The target was a response regulator from Muriicola, and the sequence used may represent a single domain of the protein. The site combined two helical stretches in its C-terminal half with the strands and loops beside them, a surface of mixed charged and hydrophobic side chains.

Target sequence: MNKIRIAGIVDDDPIVIFGMKLMLKQVDADLQTHVWNNGQEAIEGLKALVENGKPLPDVIFLDLTMPIMDGWDFLDALQKATLPGKEKMRIFVLSSSINPVDRERALENKEVIDFIVKPLKEARLKEILSLAS

The binder was an antibody Fv with a heavy chain (HC) and a light chain (LC), each numbered sequentially rather than by an antibody scheme. Binder residues are marked HC or LC, and unmarked residues belong to the target.

Starting design: VH: EVQLQESGPSLVKPSQTLSLTCSVTGDSVSSSFWSWIRKFPGNKLEYMGYIAYQGFTVYHPSLKSRISITRDTSKNQYYLQLNSVTTEDTATYYCARRQLKYWGQGTSVTVSS VL: DIVLTQSPATLSVTPGDSVSLSCRASQSIDDELHWYQQKSHESPRLLIKYASYLLSGIPSRFSGSGSGTDFTLSINSVETEDFGMYFCQQSDWLLRTFGGGTKLEIK

All structures and binding outcomes here were predicted by computation, and none came from an experiment. Each mutant was made from, and compared with, the best design up to that point, called the reference.

HC F33W was inferior by the score to the starting design. In CDR-H1, HC Phe33 had rested against Ile113 of the target. Tryptophan kept that contact and added a hydrogen bond to the Lys110 backbone, while LC Arg96 was no longer near the like charge of Arg124. Both changes looked helpful, so the contacts did not explain the result. Phenylalanine was retained.

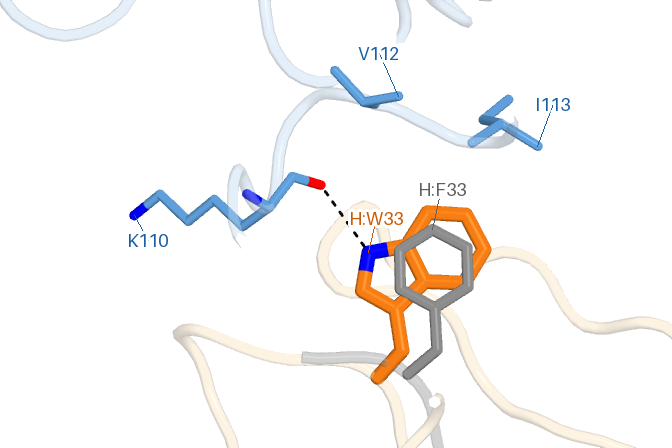
HC F33W is shown with the old side chain in gray, the new one in orange, and target residues Lys110, Val112 and Ile113 in blue. These views use one predicted model apiece and draw its polar contacts as dashes; the description keeps to bonds found in a majority of the models.

HC Q54K + HC R98Q scored as far inferior to the reference. HC Gln54 in CDR-H2 had hydrogen-bonded to the Glu111 backbone. HC Arg98 in CDR-H3 had bonded to the backbones of Leu107, Val112 and Ile113 and lain against Leu107. The mutant could not be placed on the target with confidence. Arginine can donate hydrogen bonds to several carbonyls at once, which the shorter glutamine probably could not match, although either mutation may have caused the loss.

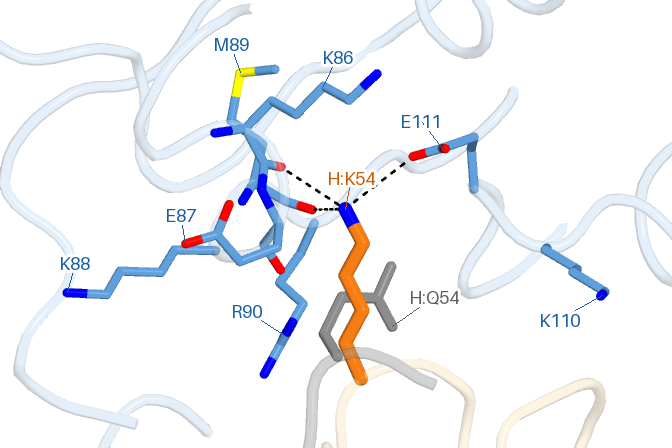
HC Q54K is shown near target residues including Glu87, Met89, Lys110 and Glu111.

The score also rated HC Q54M + LC Y50L far inferior. Methionine lacked the amide with which HC Gln54 could bond to the target backbone. LC Tyr50 in CDR-L2 had covered Pro100, Arg103 and Glu104 and hydrogen-bonded to Glu104, whereas leucine offered neither a flat ring nor a hydroxyl. No reliable binding geometry emerged, and the two mutations could not be judged separately.

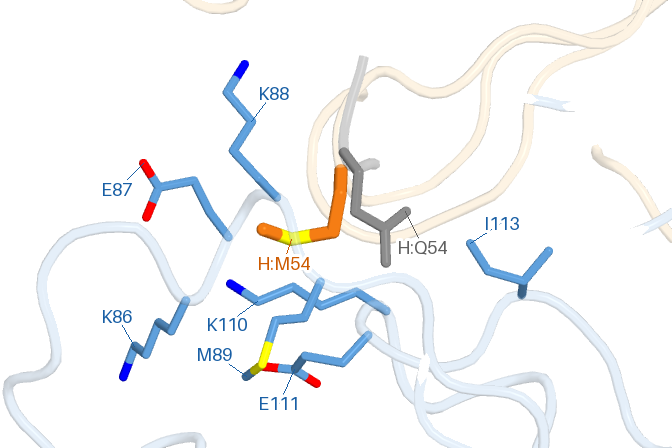
HC Q54M is overlaid on the earlier design's pose, near target residues including Met89, Lys110, Glu111 and Ile113.

LC Y53W left the score essentially unchanged. LC Tyr53, also in CDR-L2, had leaned on Pro100, and the larger tryptophan reached Glu104 as well. Elsewhere, the backbone hydrogen bond from LC Leu95 to Glu127 disappeared. Either aromatic ring seemed a suitable partner for the proline, and the tyrosine stayed.

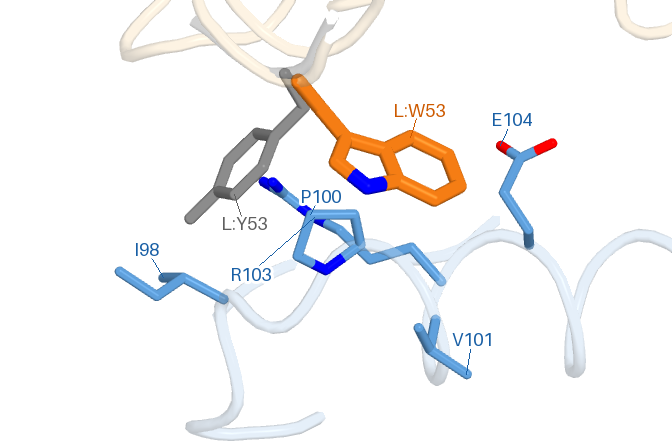
LC Y53W is shown with target residues including Pro100, Arg103 and Glu104.

With HC Y53I + LC Y50E, the design was greatly inferior by the score. HC Tyr53 in CDR-H2 had lain along Lys110 and Glu111, and LC Tyr50 had covered the helix around Glu104. The modelled complex was too uncertain to yield new contacts. Glutamate at LC 50 would have removed the ring and put a negative charge close to Glu104, a plausible cause, though the isoleucine was not tested alone.

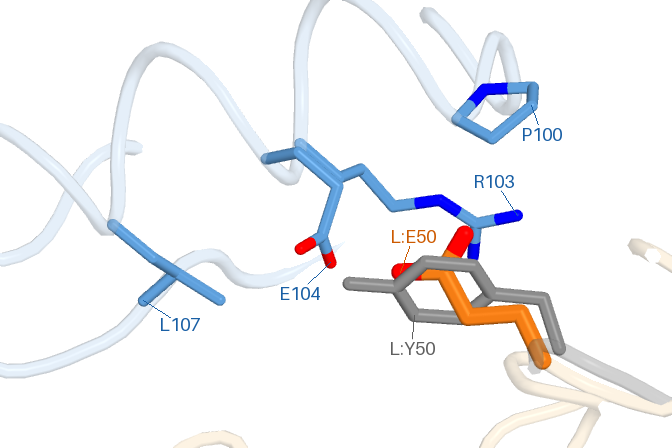
LC Y50E is laid onto the earlier design's pose beside target residues Pro100, Arg103, Glu104 and Leu107.

HC R98L + LC D31S was likewise far inferior by the score. A leucine side chain could supply none of the hydrogen bonds that HC Arg98 had made to the target backbone. In CDR-L1, serine removed the charge behind the salt bridge from LC Asp31 to Arg103. The mutant had no dependable docked position. Both replacements of HC Arg98 had fared badly, which suggested that it was an anchor, but each came with a second mutation.

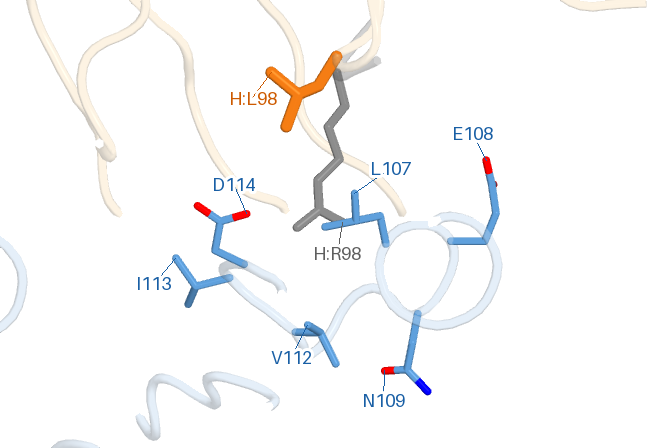
HC R98L is superimposed on the earlier design's pose, with target residues including Leu107, Val112 and Ile113.

For HC S30T, the score was about level with the reference. This CDR-H1 position only grazed Lys110, whether it held serine or threonine. The added methyl group apparently had little to interact with at the rim of the interface, and the mutation was not kept.

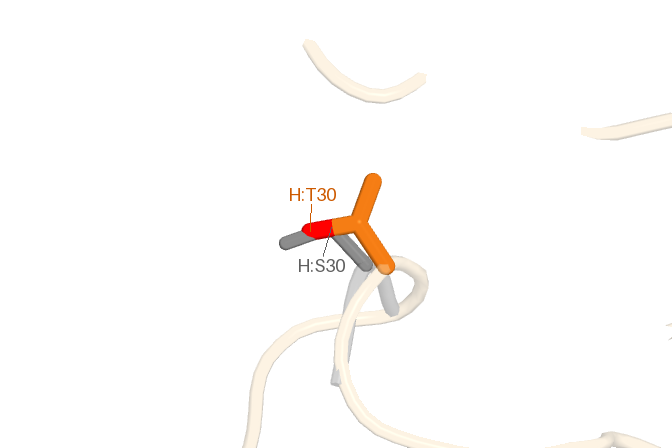
HC S30T is shown with no target residue close enough to be drawn.

LC K49R + LC Y50E came out far inferior by the score. The framework residue LC Lys49 had lain against Glu104 and formed a salt bridge with it, next to the hydrogen bond from LC Tyr50. Arginine preserved the positive charge, yet the mutant's position on the target was unresolved. All three mutants lacking LC Tyr50 had now suffered heavily, each with a different accompanying mutation. This pointed to the tyrosine as important without isolating its effect.

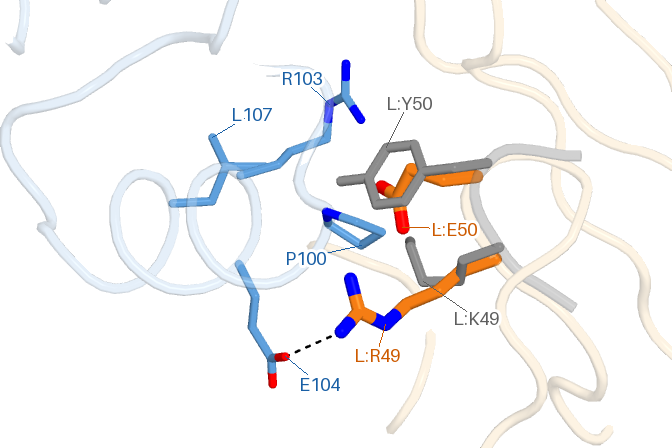
LC Y50E and LC K49R are shown with target residues Pro100, Arg103, Glu104 and Leu107.

HC S31G made no appreciable difference to the score. HC Ser31 in CDR-H1 had only brushed Lys110, and glycine did the same. The serine side chain therefore seemed to contribute little, and the starting design remained the reference.

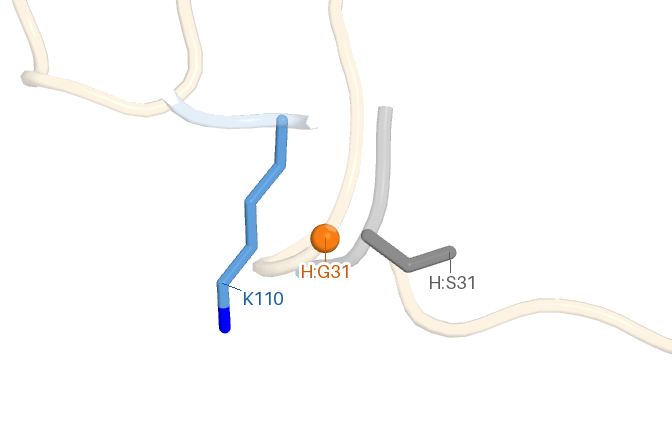
HC S31G is shown beside target residue Lys110.

LC D92Y was superior by the score and became the reference. LC Asp92 in CDR-L3 had held Arg124 through a salt bridge and a backbone hydrogen bond. Tyrosine kept the backbone bond and packed against the arginine, while LC Glu32 took up a salt bridge to it and LC Trp93 gained contact with it. LC Arg96 was no longer close to that like charge, and the LC Leu95 backbone bond to Glu127 was lost. The gain probably came from giving Arg124 aromatic surfaces to lie against while another acid balanced its charge.

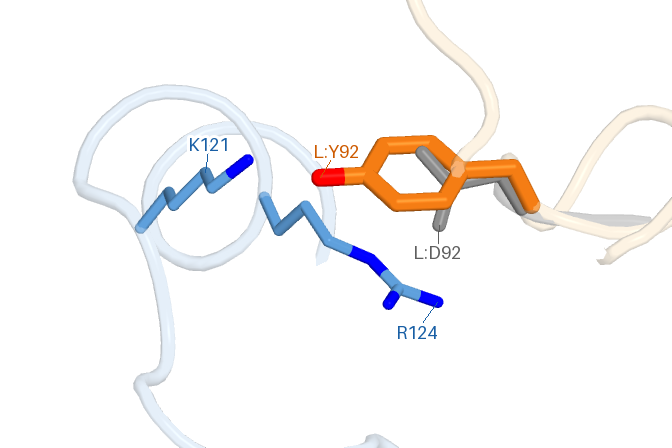
LC D92Y is shown with target residues Lys121 and Arg124.

Added to that design, LC W93F gave a mutant superior by the score, and it was carried forward. Phenylalanine at this CDR-L3 position touched the same residues as tryptophan had: Ala123, Arg124 and Glu127. LC Glu32 gained a further salt bridge, to Arg103, and the LC Leu95 backbone bond to Glu127 returned. The smaller ring may have let the neighboring residues settle closer while still covering the helix.

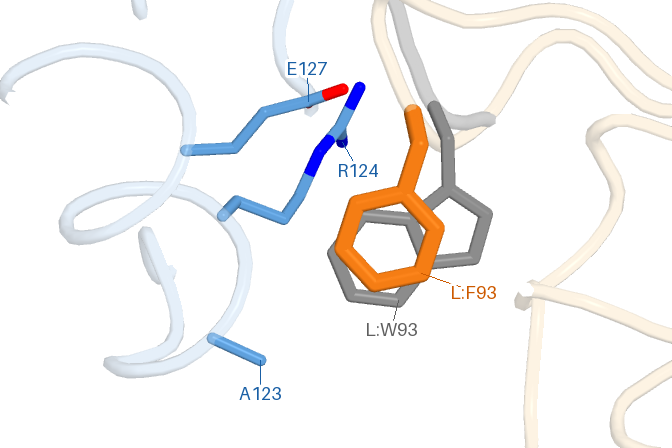
LC W93F is shown against target residues Ala123, Arg124 and Glu127.

By the score, LC F93H was far inferior to the new reference. Histidine kept the contact with Glu127 but lost those with Ala123 and Arg124, and the LC Leu95 backbone bond disappeared again. That bond had been lost before without a penalty, so the reduced packing was the likelier cause. A small, polar ring seemed a poor cover for the methyl group of Ala123 and the aliphatic part of Arg124. Phenylalanine was kept.

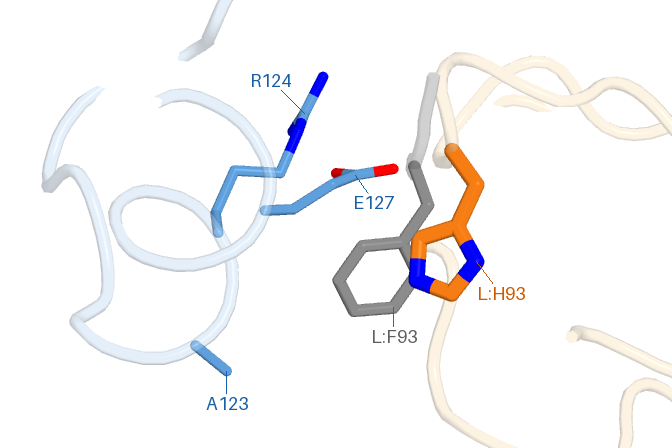
LC F93H is shown next to target residues Ala123, Arg124 and Glu127.

HC V58I + LC L95R proved superior by the score, and both mutations entered the reference. In CDR-H2, HC Val58 had scarcely reached Leu131. The longer isoleucine packed against it, while HC Phe56 lost its own contact with that leucine. In CDR-L3, LC Arg95 kept the backbone hydrogen bond to Glu127 and added a salt bridge that leucine could not make. Each side chain suited its partner, one hydrophobic and one acidic, but their contributions were not separated.

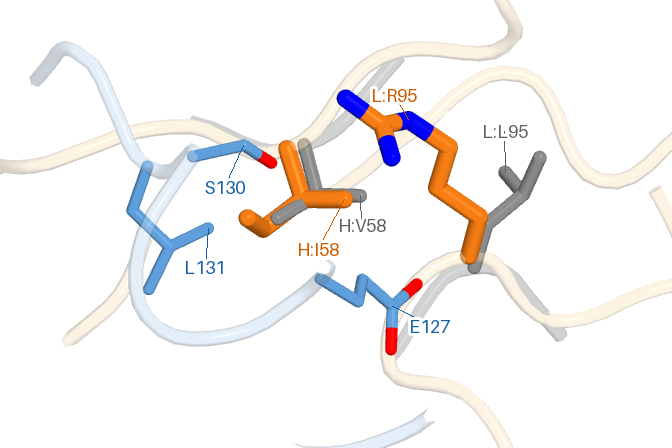
LC L95R and HC V58I are shown with target residues Glu127, Ser130 and Leu131.

The score put HC Y53D + LC F93Y roughly on a par with the reference, and neither mutation was adopted. Aspartate gave up the packing of HC Tyr53 on Lys110 and Glu111 and only skimmed Glu87. A hydrogen bond that HC Gln54 made to the Met89 backbone in the reference was also lost. LC Tyr93 covered Ala123, Arg124 and Glu127 as phenylalanine had. The HC Tyr53 ring thus appeared dispensable, unless the two mutations had offsetting effects.

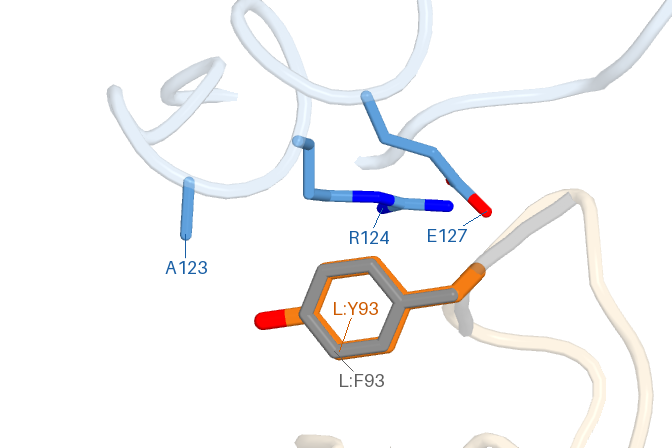
LC F93Y is shown with target residues Ala123, Arg124 and Glu127.

The best design carried HC V58I + LC D92Y + LC W93F + LC L95R. It was far superior to the starting design by the score, and its interface was predicted with confidence.

Final design: VH: EVQLQESGPSLVKPSQTLSLTCSVTGDSVSSSFWSWIRKFPGNKLEYMGYIAYQGFTIYHPSLKSRISITRDTSKNQYYLQLNSVTTEDTATYYCARRQLKYWGQGTSVTVSS VL: DIVLTQSPATLSVTPGDSVSLSCRASQSIDDELHWYQQKSHESPRLLIKYASYLLSGIPSRFSGSGSGTDFTLSINSVETEDFGMYFCQQSYFLRRTFGGGTKLEIK

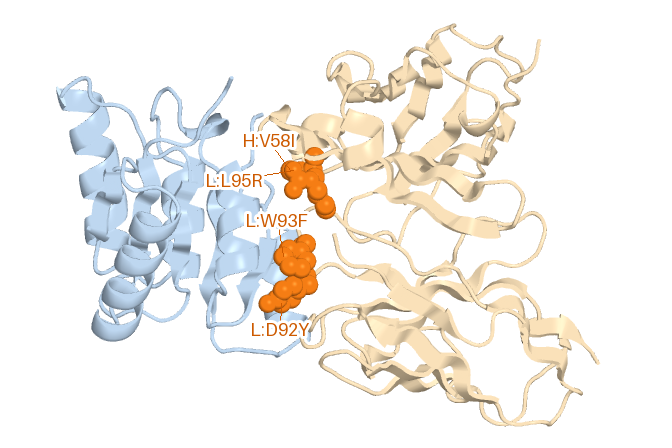
The whole final complex is shown with the target in pale blue, the binder in pale orange, and the side chains that differ from the start as orange spheres.

Overall, the predictions favored a CDR-L3 matched to the helix bearing Ala123, Arg124 and Glu127. That meant tyrosine at LC 92 against Arg124, with LC Glu32 supplying the countercharge, and phenylalanine at LC 93, where tyrosine also seemed acceptable. Arginine at LC 95 facing Glu127 and isoleucine at HC 58 facing Leu131 were favored as a pair. LC Leu94 supplied further hydrophobic packing and LC Arg96 paired with Asp114, though neither was varied.

Across the rest of the site, the predictions favored keeping the hydrogen-bond donors HC Arg98 and HC Gln54 against the target backbone, the ring and hydroxyl of LC Tyr50 with LC Lys49 at Glu104, and the acid LC Asp31 at Arg103. The evidence for these came only from double mutants. The rim positions HC 30, HC 31 and LC 53 tolerated the modest changes tried without gaining from them. The changes to avoid, as modelled, were histidine at LC 93, tryptophan at HC 33 and, by inference, replacement of HC Arg98 or LC Tyr50.